Scientist: The target, an HTH cro/C1-type domain-containing protein, has this sequence: MSKELKIIKAKIKTRLIELDMTQSELAKQVFVAPSVISELLKYGKGSDYVKEKVVDILGIENPWINH

The starting design, a 94-residue minibinder, has this one: SERMRRENYGLLMSIRNKAVARYGKARADKLAENVDLEEEGSADDHELNAFLFLVSMNHHGIDIKEFVASLDITPEQRAKGEELVAEAKAAAAQ

This is the structural model for those sequences.
């Protein structure tokens, strides 16, 4: 797992914990299948739309724009 | 390395097993809701999940410094666990 992906997973999953929210619940709020969220977190792959909705729902800064 | 992978998974499972012993399976499972306990994974995966478990415990009011001090773990696992306690507390301060 790349260092960049590890940081992204940590930020998203830490926020899920703070909100008492599961990945399944996040997928429901984005209106995608749970596999879309799991693939985003496992491989860093997803559309810009999904990434933007995830950061909006979680209330975090977009971790994909930190180069 | 395979050794680091096993050490990190051992730390993760020590956290899980102690949480079950202290708080019961139902609460331990709730605390680990966003934590991946699969043995299959890299050293980095296991480290991240140990960190997330401690973040969850800290968020729910558990003294994670004392909790990690209570674990029966190797000196190498203890050094890693103490590092992750510091990181979990720093995350809460954000």
């Amino acid at each position: 797992m790349s260092k960049e992906l590890k940081i992204i997973k940590a930020k998203i999953k830490t926020r899920l914990i703070e909100l008492d929210m599961t990945q399944s619940e996040l997928a429901k709020q984005v209106f995608v299948a749970p596999s879309v969220i799991s693939e985003l977190l496992k491989y860093g792959k997803g559309s810009d739309y999904v990434k933007e909705k995830v950061v909006d729902i979680l209330g975090i800064e977009n971790p994909w724009i930190n180069h | 390395s395979e050794r680091m992978r096993r050490e990190n998974y051992g730390l993760l499972m020590s956290i899980r097993n102690k949480a079950v012993a202290r708080y019961g399976k139902a609460r331990a499972d709730k605390l680990a809701e966003n934590v991946d306990l699969e043995e299959e994974g890299s050293a980095d995966d296991h480290e991240l999940n140990a960190f997330l478990f401690l973040v969850s415990m800290n968020h729910h009011g558990i003294d994670i410094k004392e909790f990690v001090a209570s674990l029966d773990i190797t000196p190498e696992q203890r050094a890693k666990g103490e590092e992750l306690v510091a990181e979990a507390k720093a995350a809460a301060a954000q």

Where do they meet?

Colleague: Mainly along a helical face of the target, where the lysines K6, K9 and K13 give way to I17 and E18, with loop residues M21 and T22 beyond. The binder lays helix 3 against that face and reaches the far end with E33 and N34, both in a loop. All structures and outcomes here come from computation, not from measured binding.

Scientist: The first mutant changes the binder's L to Y at position 52 and A to N at position 91. How does it fare?

Colleague: It is computed to be strongly unfavorable, so the starting design remains the current lead. L52, in helix 3, rests on the target's K13 and I17, while A91, in helix 5, only grazes E18. The mutant has no reliable predicted binding arrangement. Tyrosine may be too bulky there, but the two edits cannot be separated.

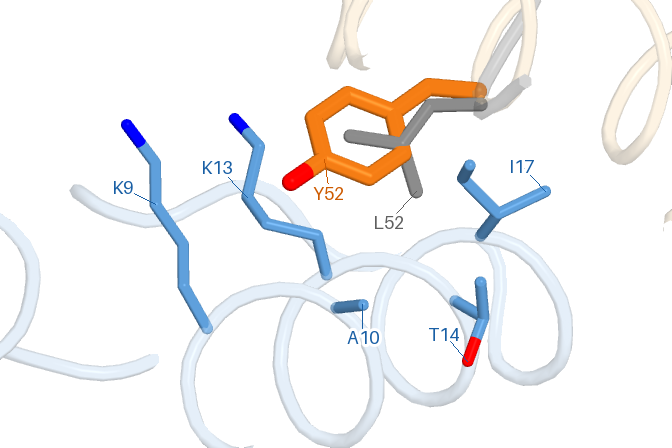
L to Y at position 52 near the target's K13, T14 and I17, with the old side chain gray, the new one orange and target residues blue. In every panel, a dashed line is a polar contact in that particular model; the description keeps to bonds found in a majority of the models.

Scientist: What about L to R at position 48?

Colleague: That is also computed to be very unfavorable. The leucine, in helix 3, lies against the target's K9 and A10; with arginine, the prediction cannot place the binder with confidence. Plausibly, a positive charge is a poor substitute for a nonpolar group on this lysine-rich surface.

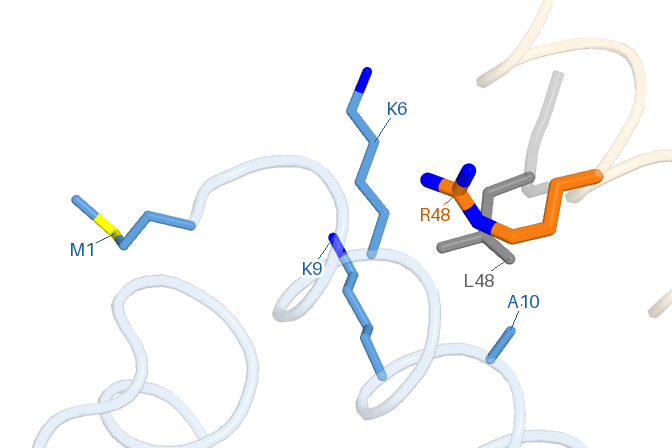
L to R at position 48, with the target's M1, K6, K9 and A10.

Scientist: And D to E at position 36?

Colleague: The edit is computed to be neutral and is not kept. The binder's loop residue D36 has no lasting contact, whereas the longer glutamate forms salt bridges with the target's K9 and K13. Meanwhile, the binder's H60 loses its hydrogen bond to the target's D20, which may offset the gain.

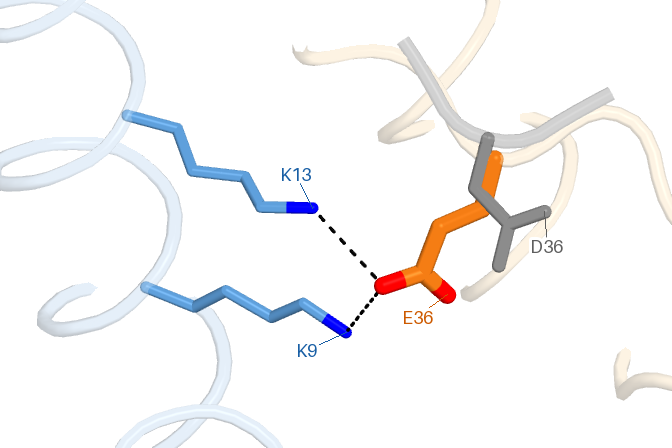
D to E at position 36, beside the target's K9 and K13.

Scientist: What does A to K at position 91 do on its own?

Colleague: It is computed to be favorable, and this mutant becomes the current lead. Alanine hardly reaches the target's E18, but lysine pairs with its negative charge and lies against the target's T14. The binder's F51 and L52 also come into contact with T14. Length and a complementary charge seem to draw helix 5 into the interface.

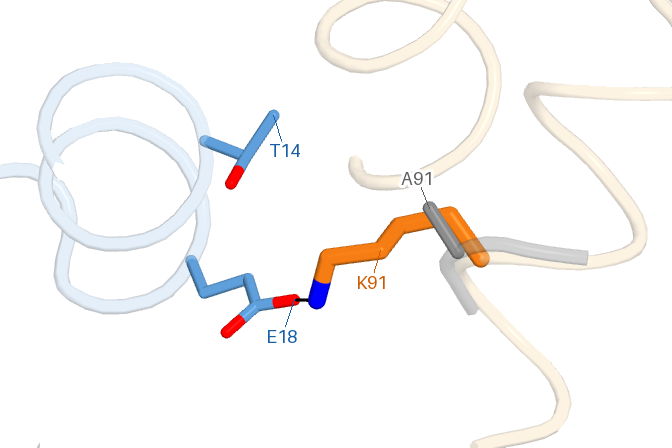
A to K at position 91, with the target's T14 and E18.

Scientist: Next is D to Y at position 44.

Colleague: The result is computed to be sharply unfavorable. D44, in helix 3, forms a salt bridge with the target's K6. Tyrosine still touches K6 and hydrogen-bonds to its backbone, but has no charge to offer. The binder's E47 also loses its bridge to K6, and F51 leaves the target's T14, suggesting that the ring disturbs its neighbors.

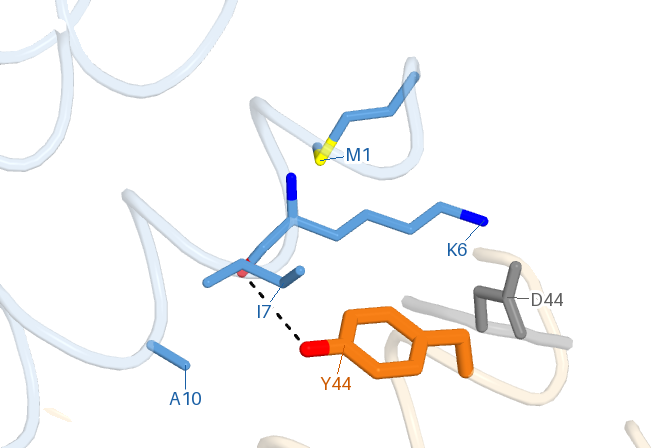
D to Y at position 44, among the target's M1, K6, I7 and A10.

Scientist: Suppose we combine E to D at position 38 with K to A at position 91?

Colleague: The pair is computed to be unfavorable, so K91 stays. The binder's loop position 38 has no persistent contact with either acid. Restoring alanine removes the lysine's contacts with the target's T14 and E18, and the binder's F51 and L52 lose T14 too. That reversal is the likelier cause, given what the lysine does alone.

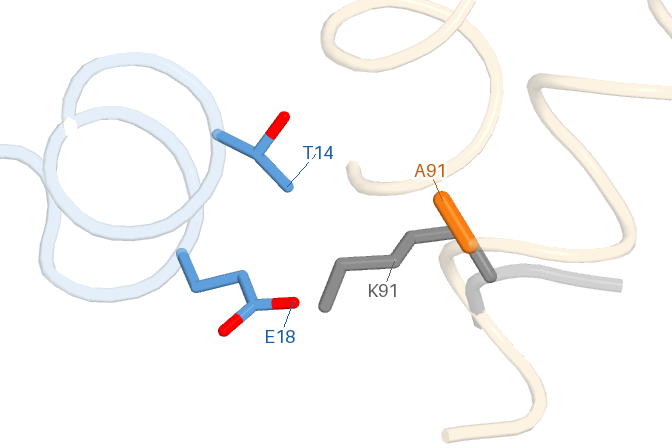
K to A at position 91, opposite the target's T14 and E18.

Scientist: How does E to W at position 47 turn out?

Colleague: It is computed to be unfavorable by a wide margin. From helix 3, the glutamate forms a salt bridge with the target's K6, while tryptophan finds no stable contact. The lost charge pair may matter, as may the difficulty of accommodating such a large ring.

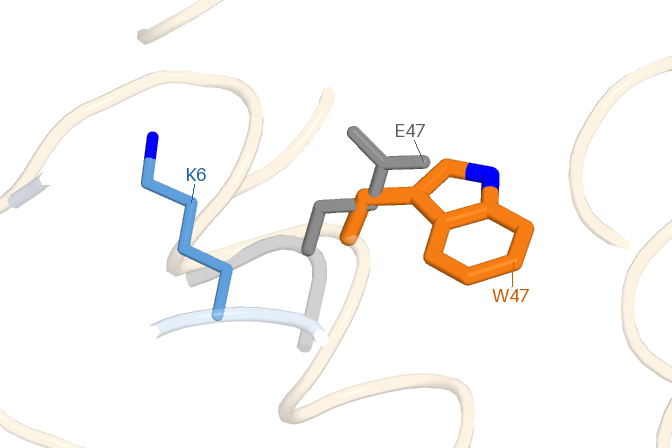
E to W at position 47, near the target's K6.

Scientist: And V to F at position 55?

Colleague: This edit is computed to be favorable and joins K91 in the current lead. Valine, in helix 3, contacts the target's T14 and I17; phenylalanine covers both and extends to E18. The binder's L48 also reaches the target's M1. Broader nonpolar packing appears to outweigh several losses, including the salt bridge from the binder's K91 to E18 and the hydrogen bond from its H60 to the target's D20.

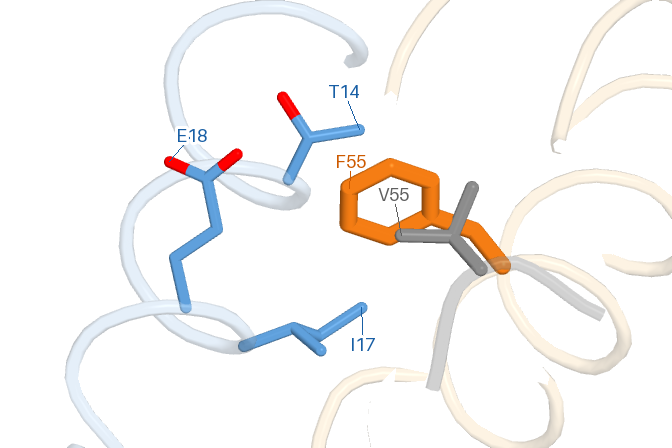
V to F at position 55, with the target's T14, I17 and E18.

Scientist: What happens with M to L at position 57?

Colleague: It is computed to make little difference, and methionine stays. Although this position belongs to the binder's helix 3, neither side chain engages the target consistently, which fits the outcome.

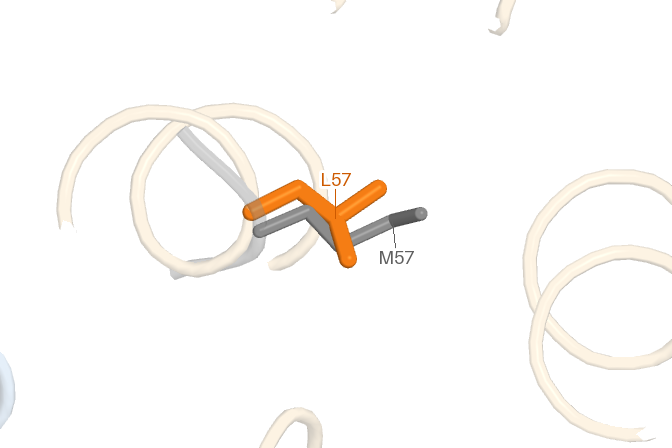
M to L at position 57, with no target residue close enough to show.

Scientist: Then D to Y at position 45?

Colleague: That mutant is computed to be unfavorable. In the current lead, D45 in helix 3 forms a salt bridge with the target's K9. Tyrosine gives that up and leans on the target's M1. An uncharged ring may suit this positive neighborhood less well than an acid.

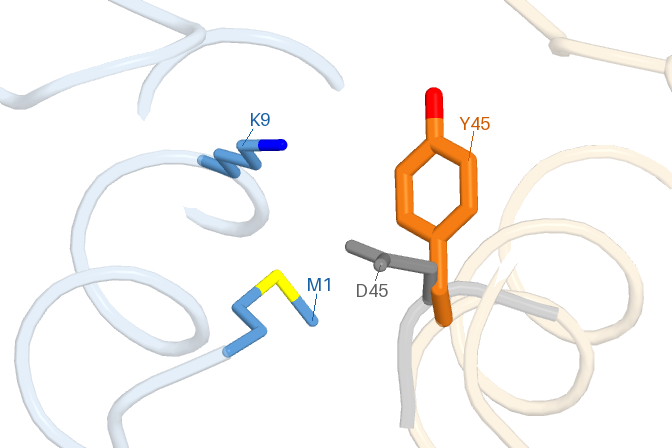
D to Y at position 45, with the target's M1 and K9.

Scientist: Another mutant has N to Q at position 34 and D to E at position 45. What is the prediction?

Colleague: Together they are computed to be favorable, and both enter the current lead. The binder's N34 contacts the target's L16 and I17 and hydrogen-bonds to the backbone of M21. Glutamine keeps all that, adds a hydrogen bond to the target's Q23, and engages K13 through both packing and a hydrogen bond from its own backbone. The binder's E45 trades the K9 bridge for contact with M1, as tyrosine does, but remains acidic. The richer network around Q34 is a plausible explanation, though neither edit is isolated.

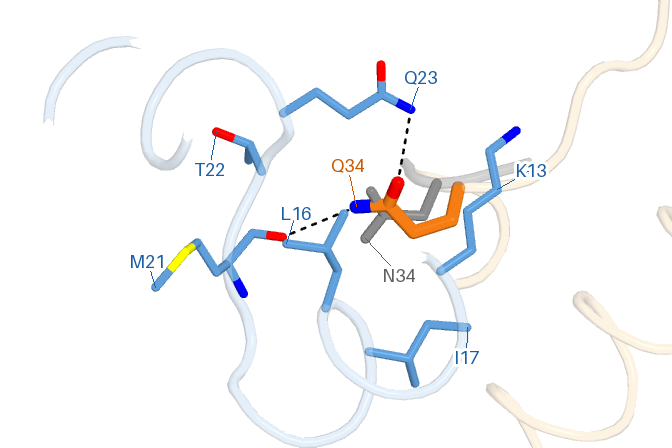
N to Q at position 34, with the target's K13, L16, I17, M21 and Q23.

Scientist: What about Q to W at position 34?

Colleague: The swap is computed to be about even, so Q34 stays. Tryptophan preserves the hydrogen bonds to the target's K13 and M21 and the packing against L16 and I17. It loses the bond to Q23 but spreads over D20 and M21. This loop position apparently has room for a large ring that can still donate a hydrogen bond.

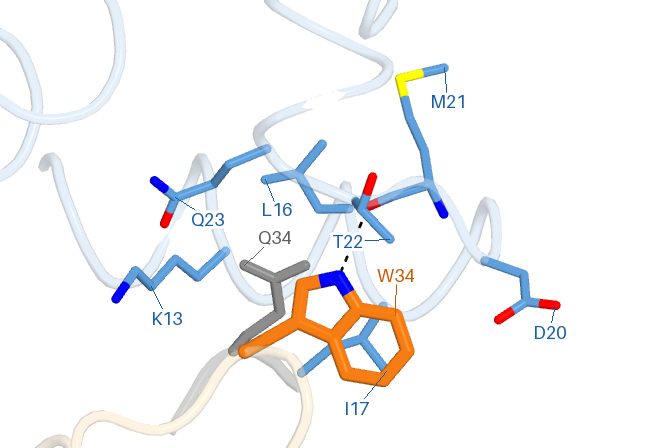
Q to W at position 34, with the target's K13, L16, I17, D20, M21 and Q23.

Scientist: Now take E to D at position 33 and D to L at position 44.

Colleague: The combination is computed to be neutral and is not carried forward. E33 rests on the target's T22, whereas the shorter aspartate only brushes M21 and T22. Leucine replaces the salt bridge to the target's K6 with packing against M1, K3 and K6. So position 44 may not strictly need a charge, and tyrosine's trouble could lie in its shape.

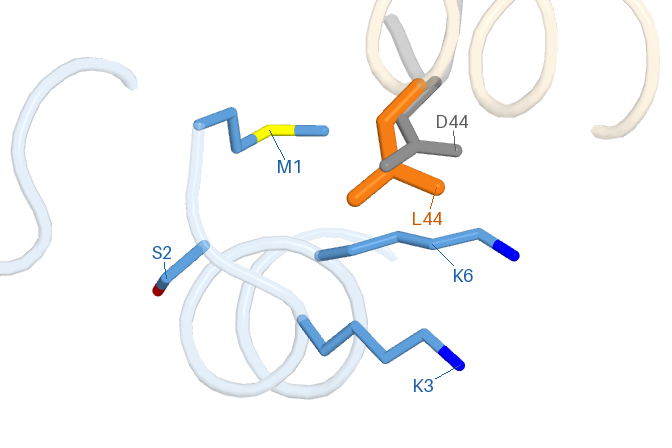
D to L at position 44, beside the target's M1, S2, K3 and K6.

Scientist: And Q to I at position 34 with S to A at position 42?

Colleague: They are computed to be unfavorable as a pair. Isoleucine still contacts the target's K13, L16 and I17, and its backbone bonds to Q23, but the hydrogen bonds to K13 and M21 disappear. The binder's loop residue S42 skims the target's M1, and alanine lacks even that steady touch. Other contacts shift as well. The lost hydrogen bonds are a reasonable suspect, without ruling out the alanine.

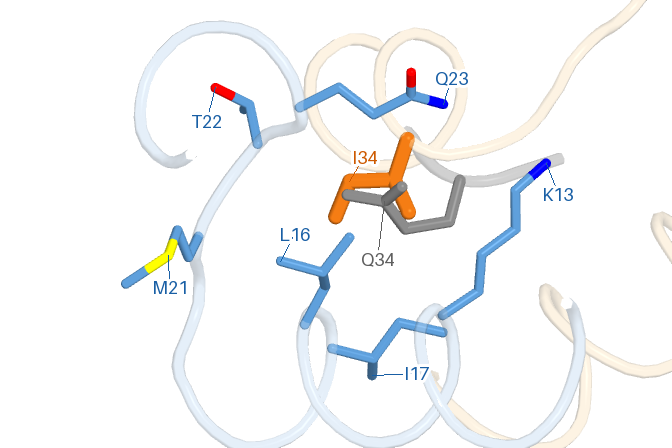
Q to I at position 34, with the target's K13, L16, I17, M21 and Q23.

Scientist: How about E to N at position 47 and S to E at position 56?

Colleague: This mutant is computed to be level with the current lead, which stands. Asparagine loses the salt bridge and scarcely meets the target's K6. In helix 3, glutamate at 56 contacts the target's I17 as serine does, and the binder's H59 gains hydrogen bonds to D20 and the backbone of I17. Those gains may compensate, or the bridge may be dispensable; either way, its loss need not be as damaging as the tryptophan mutant suggests.

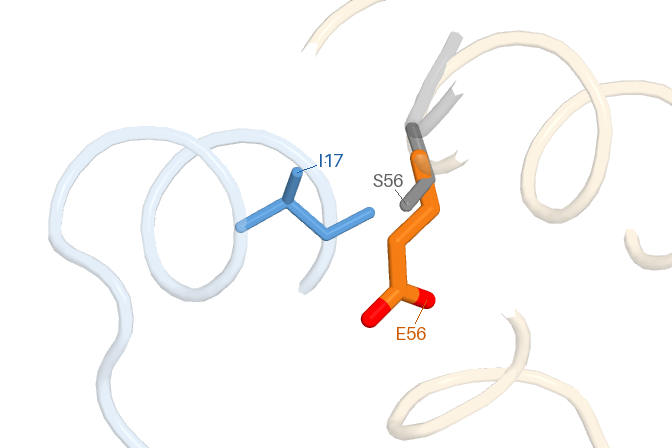
S to E at position 56, next to the target's I17.

Scientist: What if we apply Q to N at position 34 and F to V at position 55?

Colleague: The double reversal is computed to be unfavorable. Asparagine gives up the target's K13 and Q23, and valine no longer reaches E18. The binder's L52 and H60 recover some contacts, apparently not enough. The result agrees with phenylalanine's benefit as a single edit, but leaves glutamine's share unresolved.

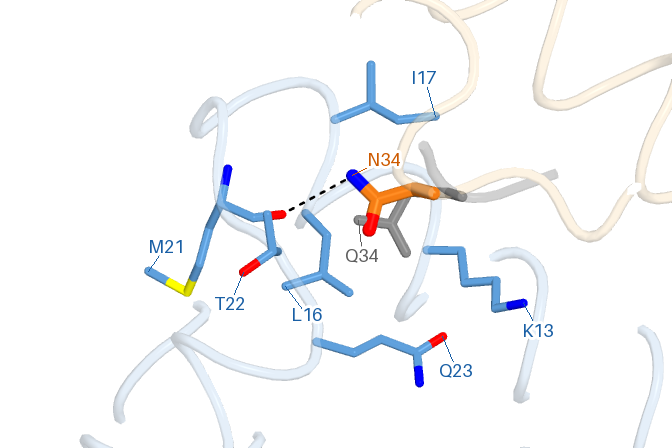
Q to N at position 34, with the target's K13, L16, I17, M21 and Q23.

Scientist: Which design comes out best overall?

Colleague: The one carrying Q34, E45, F55 and K91. It is computed to be far more favorable than the start, with a confidently predicted interface.

Its sequence is: SERMRRENYGLLMSIRNKAVARYGKARADKLAEQVDLEEEGSADEHELNAFLFLFSMNHHGIDIKEFVASLDITPEQRAKGEELVAEAKAKAAQ

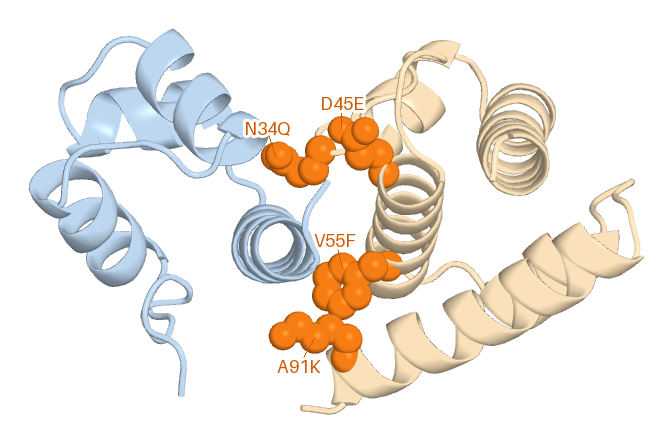
The final complex, with the target pale blue, the binder pale orange and side chains that differ from the start as orange spheres.

Scientist: So what does this target want from a binder?

Colleague: The predictions favor a nonpolar stripe along the binder's helix 3, with L48, F51, L52 and F55 covering the target from K6 to E18, supported by S56 and H59 at I17. An aromatic ring suits position 55. Lysine at 91 adds reach to the target's T14, even though its salt bridge does not survive in the final design. At position 34, they favor a side chain such as glutamine or tryptophan that both packs on the target's L16 and I17 and hydrogen-bonds to the backbone of M21.

Near the target's K6 and K9, acids at binder positions 44, 45 and 47 fit well, although L44 and N47 are tolerated in paired edits. The predictions argue against large aromatics at those three positions and against arginine at 48. With less certainty, because other edits accompany them, they also discourage tyrosine at 52 and isoleucine at 34.